# Editing an antibody Fv against a putative Bacteroidota endonuclease

Target, a putative endonuclease from Bacteroidota (possibly one domain of it): MKLFYVYIVECSDKSYYTGFTSNLDKRIVEHNVGTHDNAYTLKRRPVILKWTEQFTDLNPAIAVEKQIKGWSHKKKRHL

Starting Fv, numbered sequentially along each chain: VH: EVQLVESGGGLVQPGGSLRLSCAASGFSVRYYGIHWVRQAPGKGLEWVAEFPAIPSVIYYADSVKGRFTISADTSKNTAYLQMNSLRAEDTAVYYCARIGVTDGPVDTGDILAYWGQGTLVTVSS VL: DIQMTQSPSSLSASVGDRVTITCRASQSIDHYLAWYQQKPGKAPKLLIYSASSLQSGVPSRFSGSRSGTDFTLTISSLQPEDFATYYCQQGDDPPLTFGQGTKVEIK

Structure prediction before any mutation:
């Protein structure tokens, strides 16, 4: 059974980044090492995992990721 | 075709209770934030409460804290607003609304893109 | 809590006029500002999100702008169907808050 993760990291500038991955531990390492081609987090390292939710279905995961991506940084901080 | 249908409004005496329902279709209430917004006759819009898309802090307007409780039943795809200790100033049309989602690169904050038709609550002796 | 101060409370204008409605936030809300239109007996309708982005299906005569904590909704050429009440709403920090509304009447 394939698992999907929606996650929020806090960046060094106290901004927040929402992402989606099938391998959360690897993705967080990639953000901090700089091997993930994400221009937003690359410039704002280190990042700290603040929240995650696990899904068994892709479509709900995408829906939740898109919705949370739209949240203000203040709302994400409340998590 | 996102749709929201409120029900449960009516006439109630001060101090009474009423439970409003927001039946959703075209999406799951488990995964989308549902808000309640009310409008007293001839007045502006007042945000009341949010049931967030994921487990998080539930938010209430100060005017209703301790008296109103928001919840959802995912098996019925319905959000609820339990209103207790009702006062005359709670008289309003109550709308439920769903958060909008965009594919744009800019976060939007909470935006209310889909609204039900409203249900009238009258609190009167 | 973030207060949204909307002005004017009401206005009258002729078809074809340029109409401007302003909304001021009591603190920075970045771009997290939405505008809604509400006609009598109807639910509000989202017009503008992120201060200046036009919602799908909304006529291009509607536009929004931001200067610091001051936000503006503009109707470039008022039409008879634009008779309505308009609300701003901050979506930055719960609790969500609305301006008190601006009623636009067609002369």
């Amino acid at each position: 059974m394939k698992l999907f993760y929606v996650y929020i990291v806090e960046c060094s500038d106290k901004s927040y980044y929402t992402g989606f991955t099938s391998n959360l531990d690897k993705r967080i390492v990639e953000h901090n090492v700089g091997t993930h081609d994400n221009a937003y987090t690359l410039k704002r390292r280190p990042v700290i995992l603040k929240w995650t939710e696990q899904f068994t279905d892709l479509n709900p995961a995408i829906a939740v990721e898109k919705q949370i991506k739209g949240w203000s940084h203040k709302k994400k901080r409340h998590l | 075709e996102v749709q929201l249908v409120e029900s449960g409004g009516g006439l109630v005496q001060p101090g009474g209770s009423l439970r409003l329902s927001c039946a959703a279709s075209g999406f799951s209430v488990r995964y989308y934030g549902i808000h309640w917004v009310r409008q007293a006759p001839g007045k502006g819009l007042e945000w009341v409460a949010e049931f967030p898309a994921i487990p998080s802090v539930i938010y209430y307007a100060d005017s209703v804290k301790g008296r109103f409780t928001i919840s959802a039943d995912t098996s019925k795809n319905t959000a609820y607003l339990q209103m207790n200790s009702l006062r005359a100033e709670d008289t309003a049309v109550y709308y439920c609304a769903r958060i909008g989602v965009t594919d744009g690169p800019v976060d939007t904050g909470d935006i209310l893109a889909y609204w039900g038709q409203g249900t009238l609550v009258t609190v009167s002796s | 809590d973030i207060q949204m101060t909307q002005s004017p409370s009401s206005l009258s204008a002729s078809v074809g006029d340029r109409v401007t409605i302003t909304c001021r936030a009591s603190q920075s809300i970045d771009h997290y500002l939405a505008w809604y239109q509400q006609k009598p007996g109807k639910a509000p309708k989202l017009l503008i999100y992120s201060a200046s982005s036009l919602q799908s299906g909304v006529p291009s005569r509607f536009s929004g702008s931001r200067s610091g904590t001051d936000f503006t909704l503009t109707i470039s050429s008022l039409q008879p169907e634009d008779f309505a009440t308009y609300y701003c709403q901050q979506g930055d920090d719960p609790p969500l808050t609305f301006g008190q509304g601006t009623k636009v009447e067609i002369k």

Every structure and binding effect here comes from computation, not experiment.

## Round 1: heavy-chain A53->R, V101->P and T108->I

These edits leave the predicted hold on the target looser than the starting template's. The variant cannot be placed reliably, so its contacts are unknown. In the template, heavy-chain A53 in CDR-H2 grazes target Q67, while in CDR-H3, V101 packs against target K66 and Q67 and T108 shares a backbone hydrogen bond with target G70. Arginine's bulk or proline's rigidity could interfere, but no edit is isolated. All are dropped.

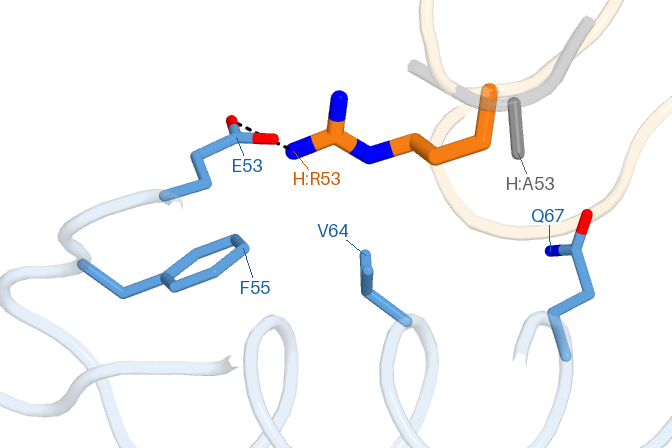
Heavy-chain A53->R near target E53, F55, V64 and Q67, with the old side chain gray, the new one orange and target residues blue. In every panel, a dashed line is a polar contact in that particular model; the text counts only contacts that most of the models share.

## Round 2: heavy-chain D107->E

With this edit, predicted association is favored over the template. Aspartate at this CDR-H3 position packs against target G70. Glutamate keeps that contact, extends it to target W71 and H73, and hydrogen-bonds to H73. The charge is unchanged, so the extra methylene's reach is the likely benefit. E107 joins the template.

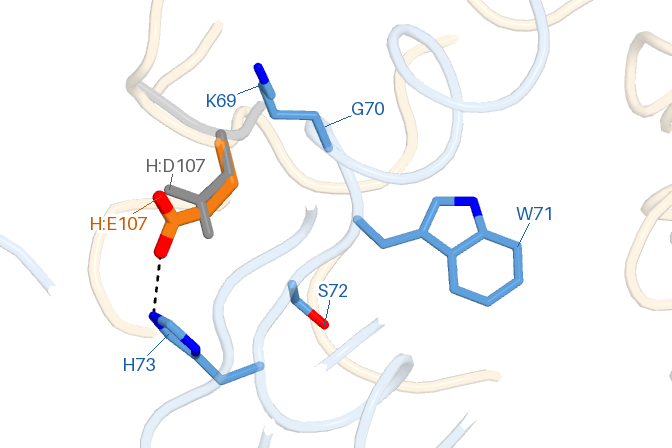
Heavy-chain D107->E beside target G70, W71 and H73.

## Round 3: heavy-chain P52->S and T108->V, light-chain P94->W

With these edits, modelled association seems to improve. Light-chain W94 in CDR-L3 lies against target K75 and H78, where proline had no lasting contact. Heavy-chain S52 gives up proline's faint contact with target Q67 and W71, and V108 retains the backbone bond to target G70.

Elsewhere in the heavy chain, V57 gains target W71, I54 loses target F55, and E107 trades its H73 hydrogen bond for a salt bridge to target K76. The credit cannot be divided, and all three edits enter the template.

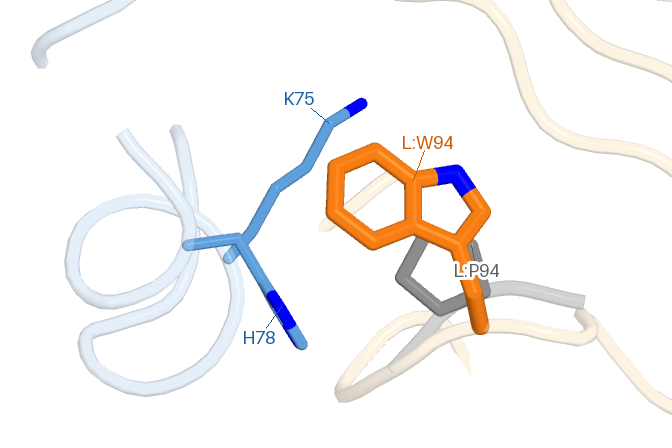
Light-chain P94->W beside target K75 and H78.

## Round 4: heavy-chain G109->E

The model says this edit weakens the interface. Glycine in CDR-H3 bonds backbone to backbone with target G70, whereas glutamate only brushes it. Despite new packing elsewhere, heavy-chain G33 loses its backbone bond to target Q67, and heavy-chain E50 loses its salt bridge to target K75. Such a close backbone approach probably needs glycine's small size or flexibility. G109 stays.

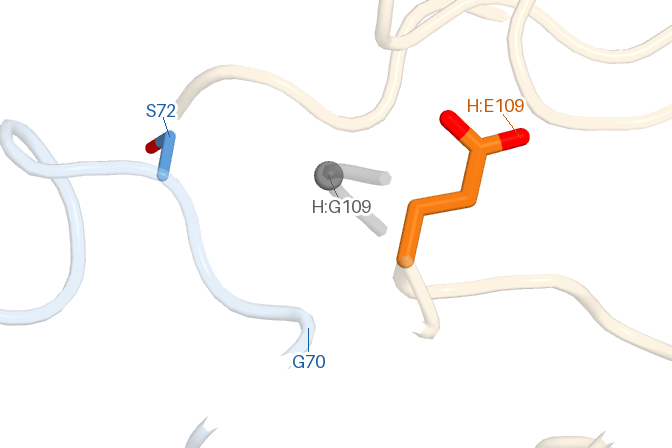
Heavy-chain G109->E near target G70 and S72.

## Round 5: light-chain W94->V

This edit leaves the predicted hold about as it was. Valine loses tryptophan's packing against target K75 and H78, so that contact seems dispensable, and it is unlikely to explain round 3 by itself. The template keeps W94.

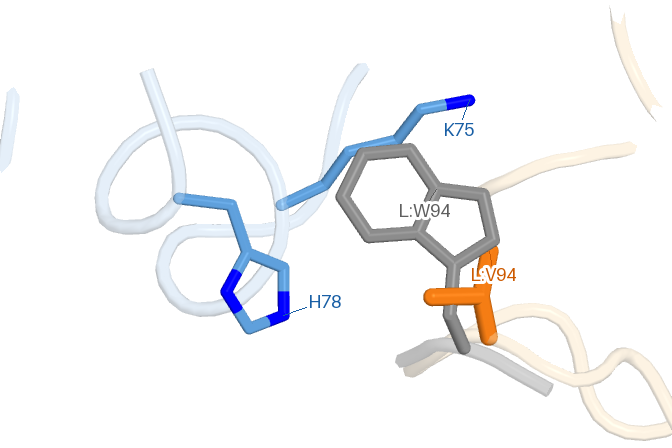
Light-chain W94->V near target K75 and H78.

## Round 6: heavy-chain V108->W

For this variant, predicted association is on par with the template. Tryptophan preserves the backbone bond to target G70 and adds packing on K69 and G70. Heavy-chain S52 and I54 gain hydrogen bonds to target Q67, while heavy-chain E107 exchanges its K76 salt bridge for a hydrogen bond to target H73. There is apparently room for bulk here, but no net reward. V108 stays.

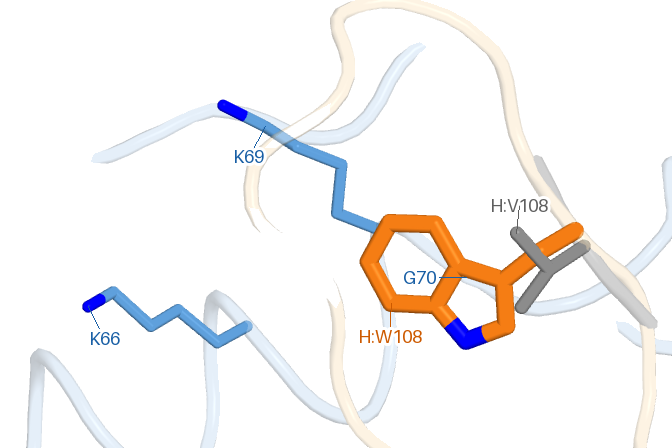
Heavy-chain V108->W near target K66, K69 and G70.

## Round 7: heavy-chain G109->E, light-chain S53->T

With this pair, computed association seems to deteriorate. Light-chain position 53 in CDR-L2 makes no stable target contact with either residue. Heavy-chain E109 repeats the losses of round 4: the hydrogen bonds to target G70 and Q67 and the bridge from heavy-chain E50 to target K75. That makes it the likely cause. Neither edit is kept.

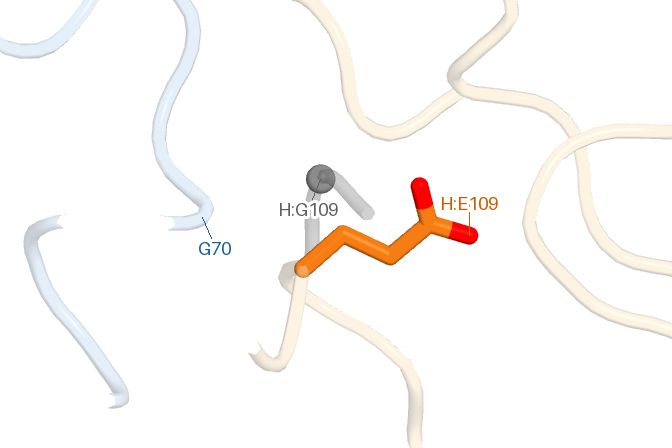
Heavy-chain G109->E at target G70, with the old binder laid onto the new pose.

## Round 8: heavy-chain T102->D and G109->E

The model says these edits weaken the interface. In CDR-H3, D102 makes a backbone hydrogen bond with target K66 that threonine lacked. E109, however, again brings the same losses at target G70, Q67 and K75, and the new bond does not appear to compensate. The template is unchanged.

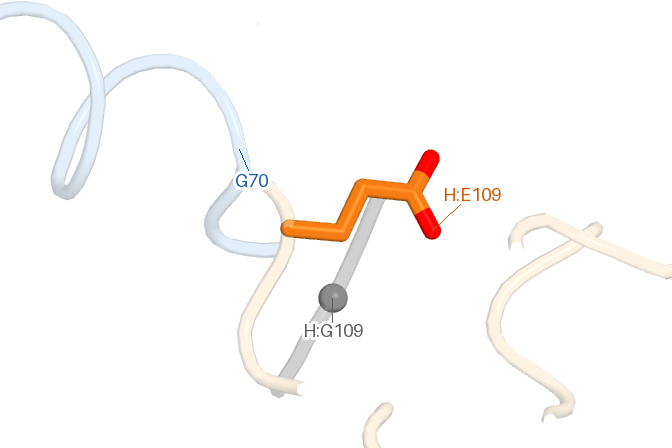
Heavy-chain G109->E beside target G70, with the old binder superposed on the new pose.

## Round 9: heavy-chain V57->T

This edit leaves the modelled hold essentially unchanged. Valine in CDR-H2 packs against target W71, while the similarly shaped but more polar threonine only skims W71 and L79. Heavy-chain I54 gains a backbone bond to target Q67, and heavy-chain E107 loses its packing on target G70. Close packing at position 57 looks optional. V57 stays.

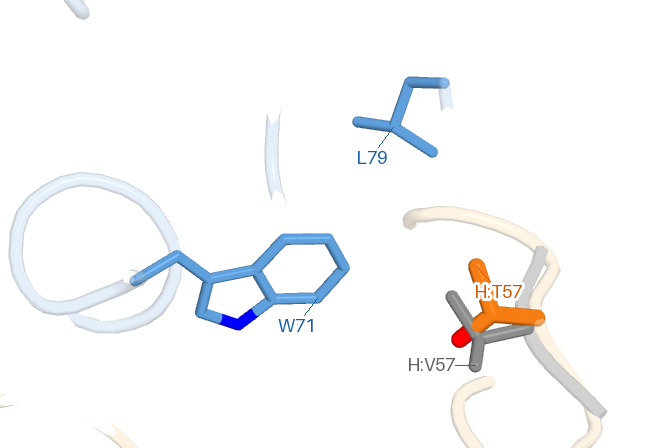
Heavy-chain V57->T near target W71 and L79.

## Round 10: heavy-chain T102->D, P105->V and G109->E

Predicted association for this variant is strongly disfavored relative to the template. Positions 102 and 105 have no persistent target contact before or after, and E109 brings its familiar losses. The drop exceeds that of round 8, which differs only in keeping P105. Direct contacts at 105 cannot explain this, though proline may help hold CDR-H3 in shape. Nothing carries forward.

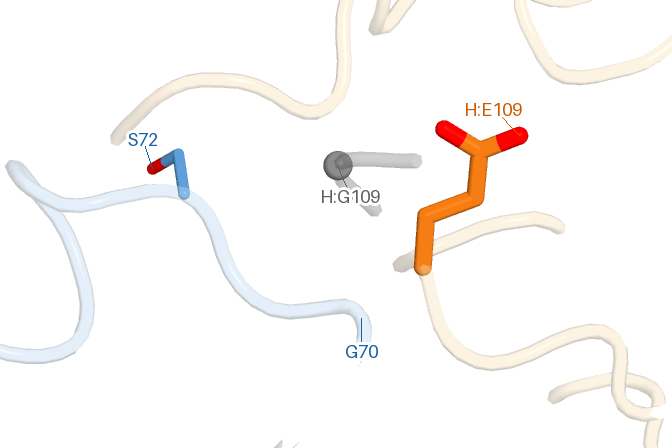
Heavy-chain G109->E near target G70 and S72.

## Round 11: heavy-chain P55->A, light-chain D92->W

With these edits, predicted association seems to deteriorate sharply. Heavy-chain P55 in CDR-H2 nestles against a hydrophobic patch of target W51, I68, W71 and L79, and alanine reaches only W71.

Light-chain W92 in CDR-L3 packs along target S72, H73 and K74 but forfeits aspartate's salt bridge to K74, although neighboring light-chain D93 forms one instead. Lost hydrophobic packing and lost charge could both matter. Both edits are dropped.

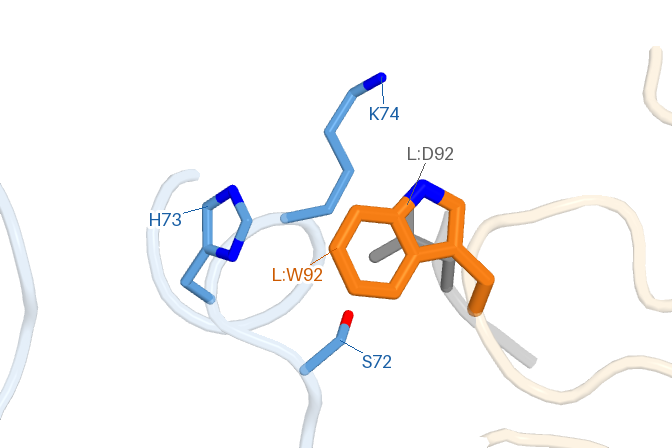
Light-chain D92->W beside target S72, H73 and K74.

## Round 12: heavy-chain I54->L and I99->M, light-chain G91->E

The model says these edits weaken the interface. In CDR-H2, heavy-chain L54 keeps target E53 but exchanges V64 for F55. Heavy-chain M99 in CDR-H3 packs on target Q67, as isoleucine did.

Light-chain E91 in CDR-L3 replaces a glancing contact with target S72 by a backbone bond to K75. Meanwhile, the salt bridges from heavy-chain E50 and E107 to target K75 and K76 disappear. The added acid may disturb that charge network, but it is not tested alone. The template stands.

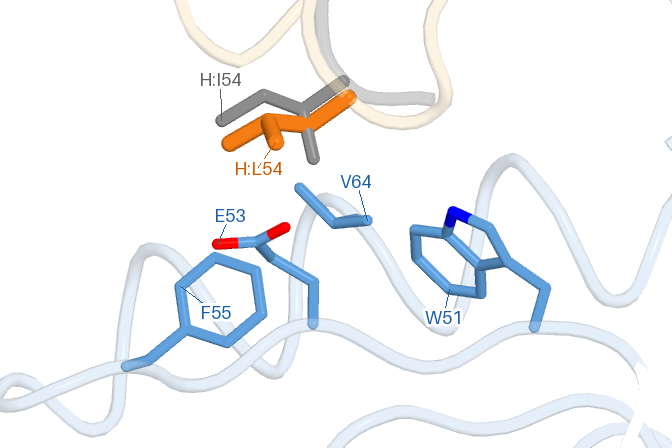
Heavy-chain I54->L near target W51, E53, F55 and V64.

## Round 13: heavy-chain I54->L and E107->D, light-chain Y32->F

These edits leave the predicted hold looser. Heavy-chain L54 again shifts from target V64 to F55, this time adding a backbone bond to Q67. Light-chain F32 in CDR-L1 packs on target S72 just as tyrosine did. The shorter heavy-chain D107 loses the salt bridge to target K76 and only grazes K69, G70 and W71. Round 2 points to this reversal as a contributor, though the others may share the cost. None is kept.

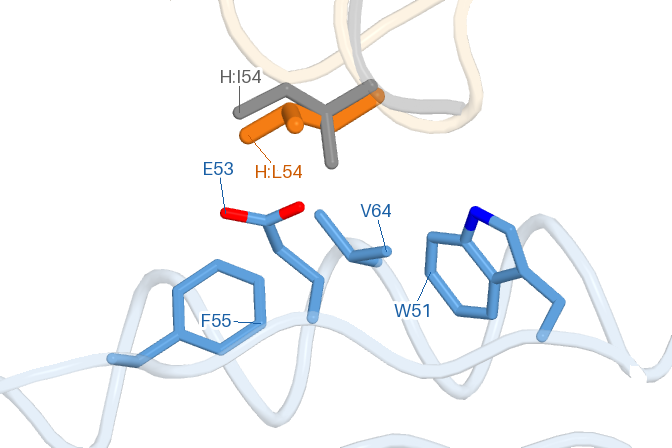
Heavy-chain I54->L beside target W51, E53, F55 and V64.

## Round 14: heavy-chain Y32->F and Y59->H

For this pair, computed association is level with the template. F32 in CDR-H1 keeps the ring packing against target A63, suggesting the hydroxyl is unnecessary. H59 in CDR-H2 loses tyrosine's hydrogen bond to target H78, and light-chain D93 loses its bond to that histidine too. These bonds seem to contribute little. Both tyrosines stay.

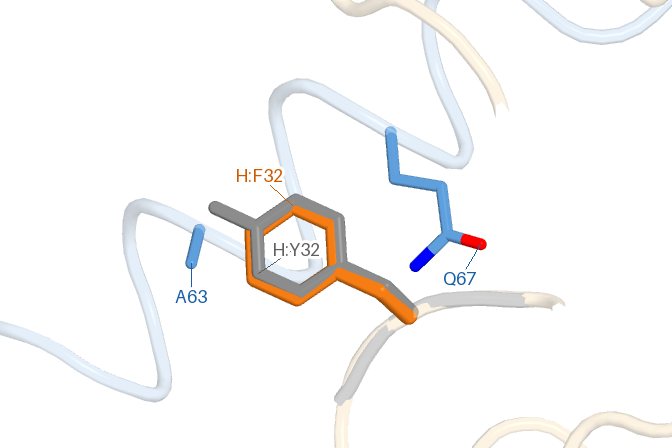
Heavy-chain Y32->F near target A63 and Q67.

## Round 15: heavy-chain Y31->S and P55->G

With these edits, modelled association seems to deteriorate greatly. In CDR-H1, S31 keeps the backbone bond to target Q67 but loses the ring's packing on F55, P60 and V64. G55 no longer engages target W51, I68, W71 or L79. Both edits uncover hydrophobic surface, which plausibly explains the large loss, though their shares are unknown. The template is retained.

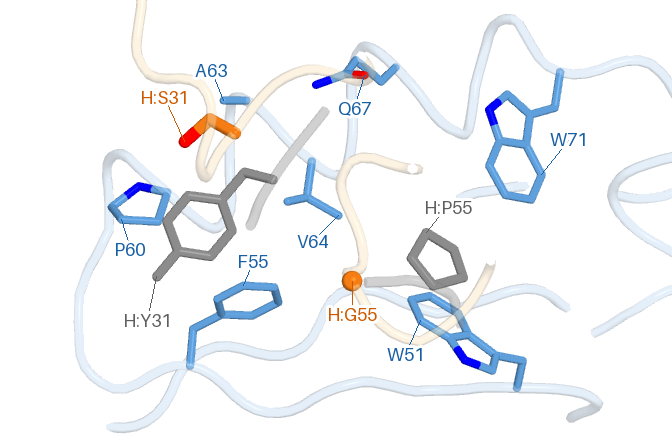
Heavy-chain Y31->S and P55->G near target W51, F55, P60, V64 and W71.

## Round 16: heavy-chain V106->Y, light-chain W94->Y

The model says these edits strengthen the interface. Heavy-chain Y106 in CDR-H3 lightly touches target K69 and G70, where valine had no consistent contact. Light-chain Y94 packs on target K75 and H78 like tryptophan. Elsewhere in the heavy chain, Y59 gains packing on target H78 and E107 on S72, while I54 loses target V64. These small shifts do not clearly explain the gain. Both edits are kept.

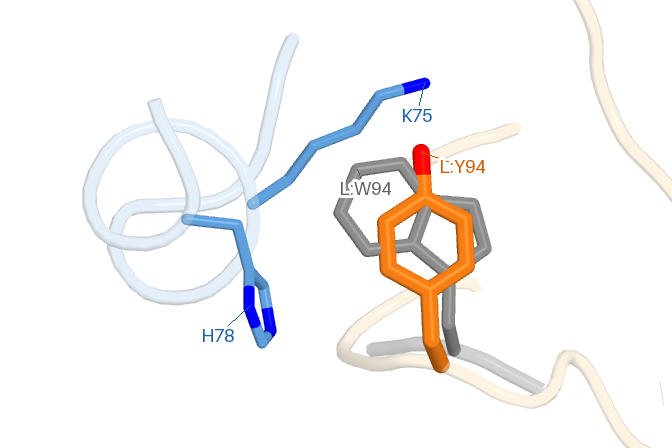
Light-chain W94->Y beside target K75 and H78.

## What this target wants from a binder

Round 16 gives the best design, with a confidently modelled interface and far better predicted binding than the start. It carries heavy-chain P52->S, V106->Y, D107->E and T108->V, plus light-chain P94->Y.

Final sequence: VH: EVQLVESGGGLVQPGGSLRLSCAASGFSVRYYGIHWVRQAPGKGLEWVAEFSAIPSVIYYADSVKGRFTISADTSKNTAYLQMNSLRAEDTAVYYCARIGVTDGPYEVGDILAYWGQGTLVTVSS VL: DIQMTQSPSSLSASVGDRVTITCRASQSIDHYLAWYQQKPGKAPKLLIYSASSLQSGVPSRFSGSRSGTDFTLTISSLQPEDFATYYCQQGDDYPLTFGQGTKVEIK

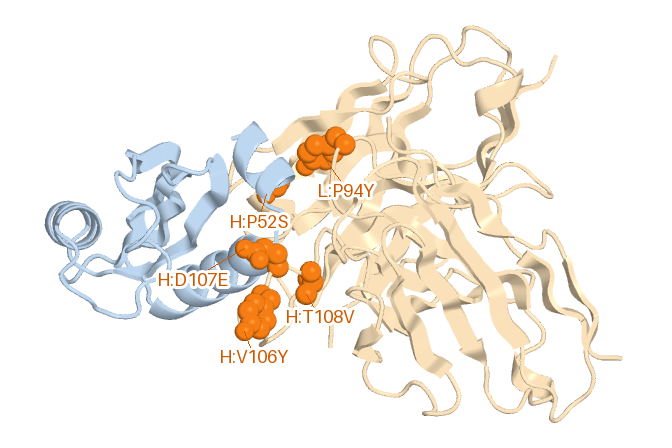
The final complex, with the target pale blue, the binder pale orange and side chains that differ from the start as orange spheres.

The predictions favor a close backbone fit between CDR-H3 and target G70, with glycine at heavy-chain 109 and probably proline at 105. At heavy-chain 107 they favor glutamate, which can reach target W71, H73 and K76.

They also favor covered hydrophobic patches, with heavy-chain Y31 on target F55, P60 and V64, and heavy-chain P55 on target W51, I68, W71 and L79. The evidence for both comes from combined edits.

In the best model, acids meet the target's lysines: heavy-chain D103 pairs with K66, heavy-chain E50 and D110 with K75, and light-chain D92 with K74. Target Q67 hydrogen-bonds with the CDR-H1 backbone and packs against heavy-chain I99 and V101.

Heavy-chain 32, 57, 59 and 108 and light-chain 94 look more forgiving. The predictions argue against glutamate at heavy-chain 109, shortening E107, shrinking the hydrophobic anchors, and adding contacts at the expense of established backbone bonds and salt bridges.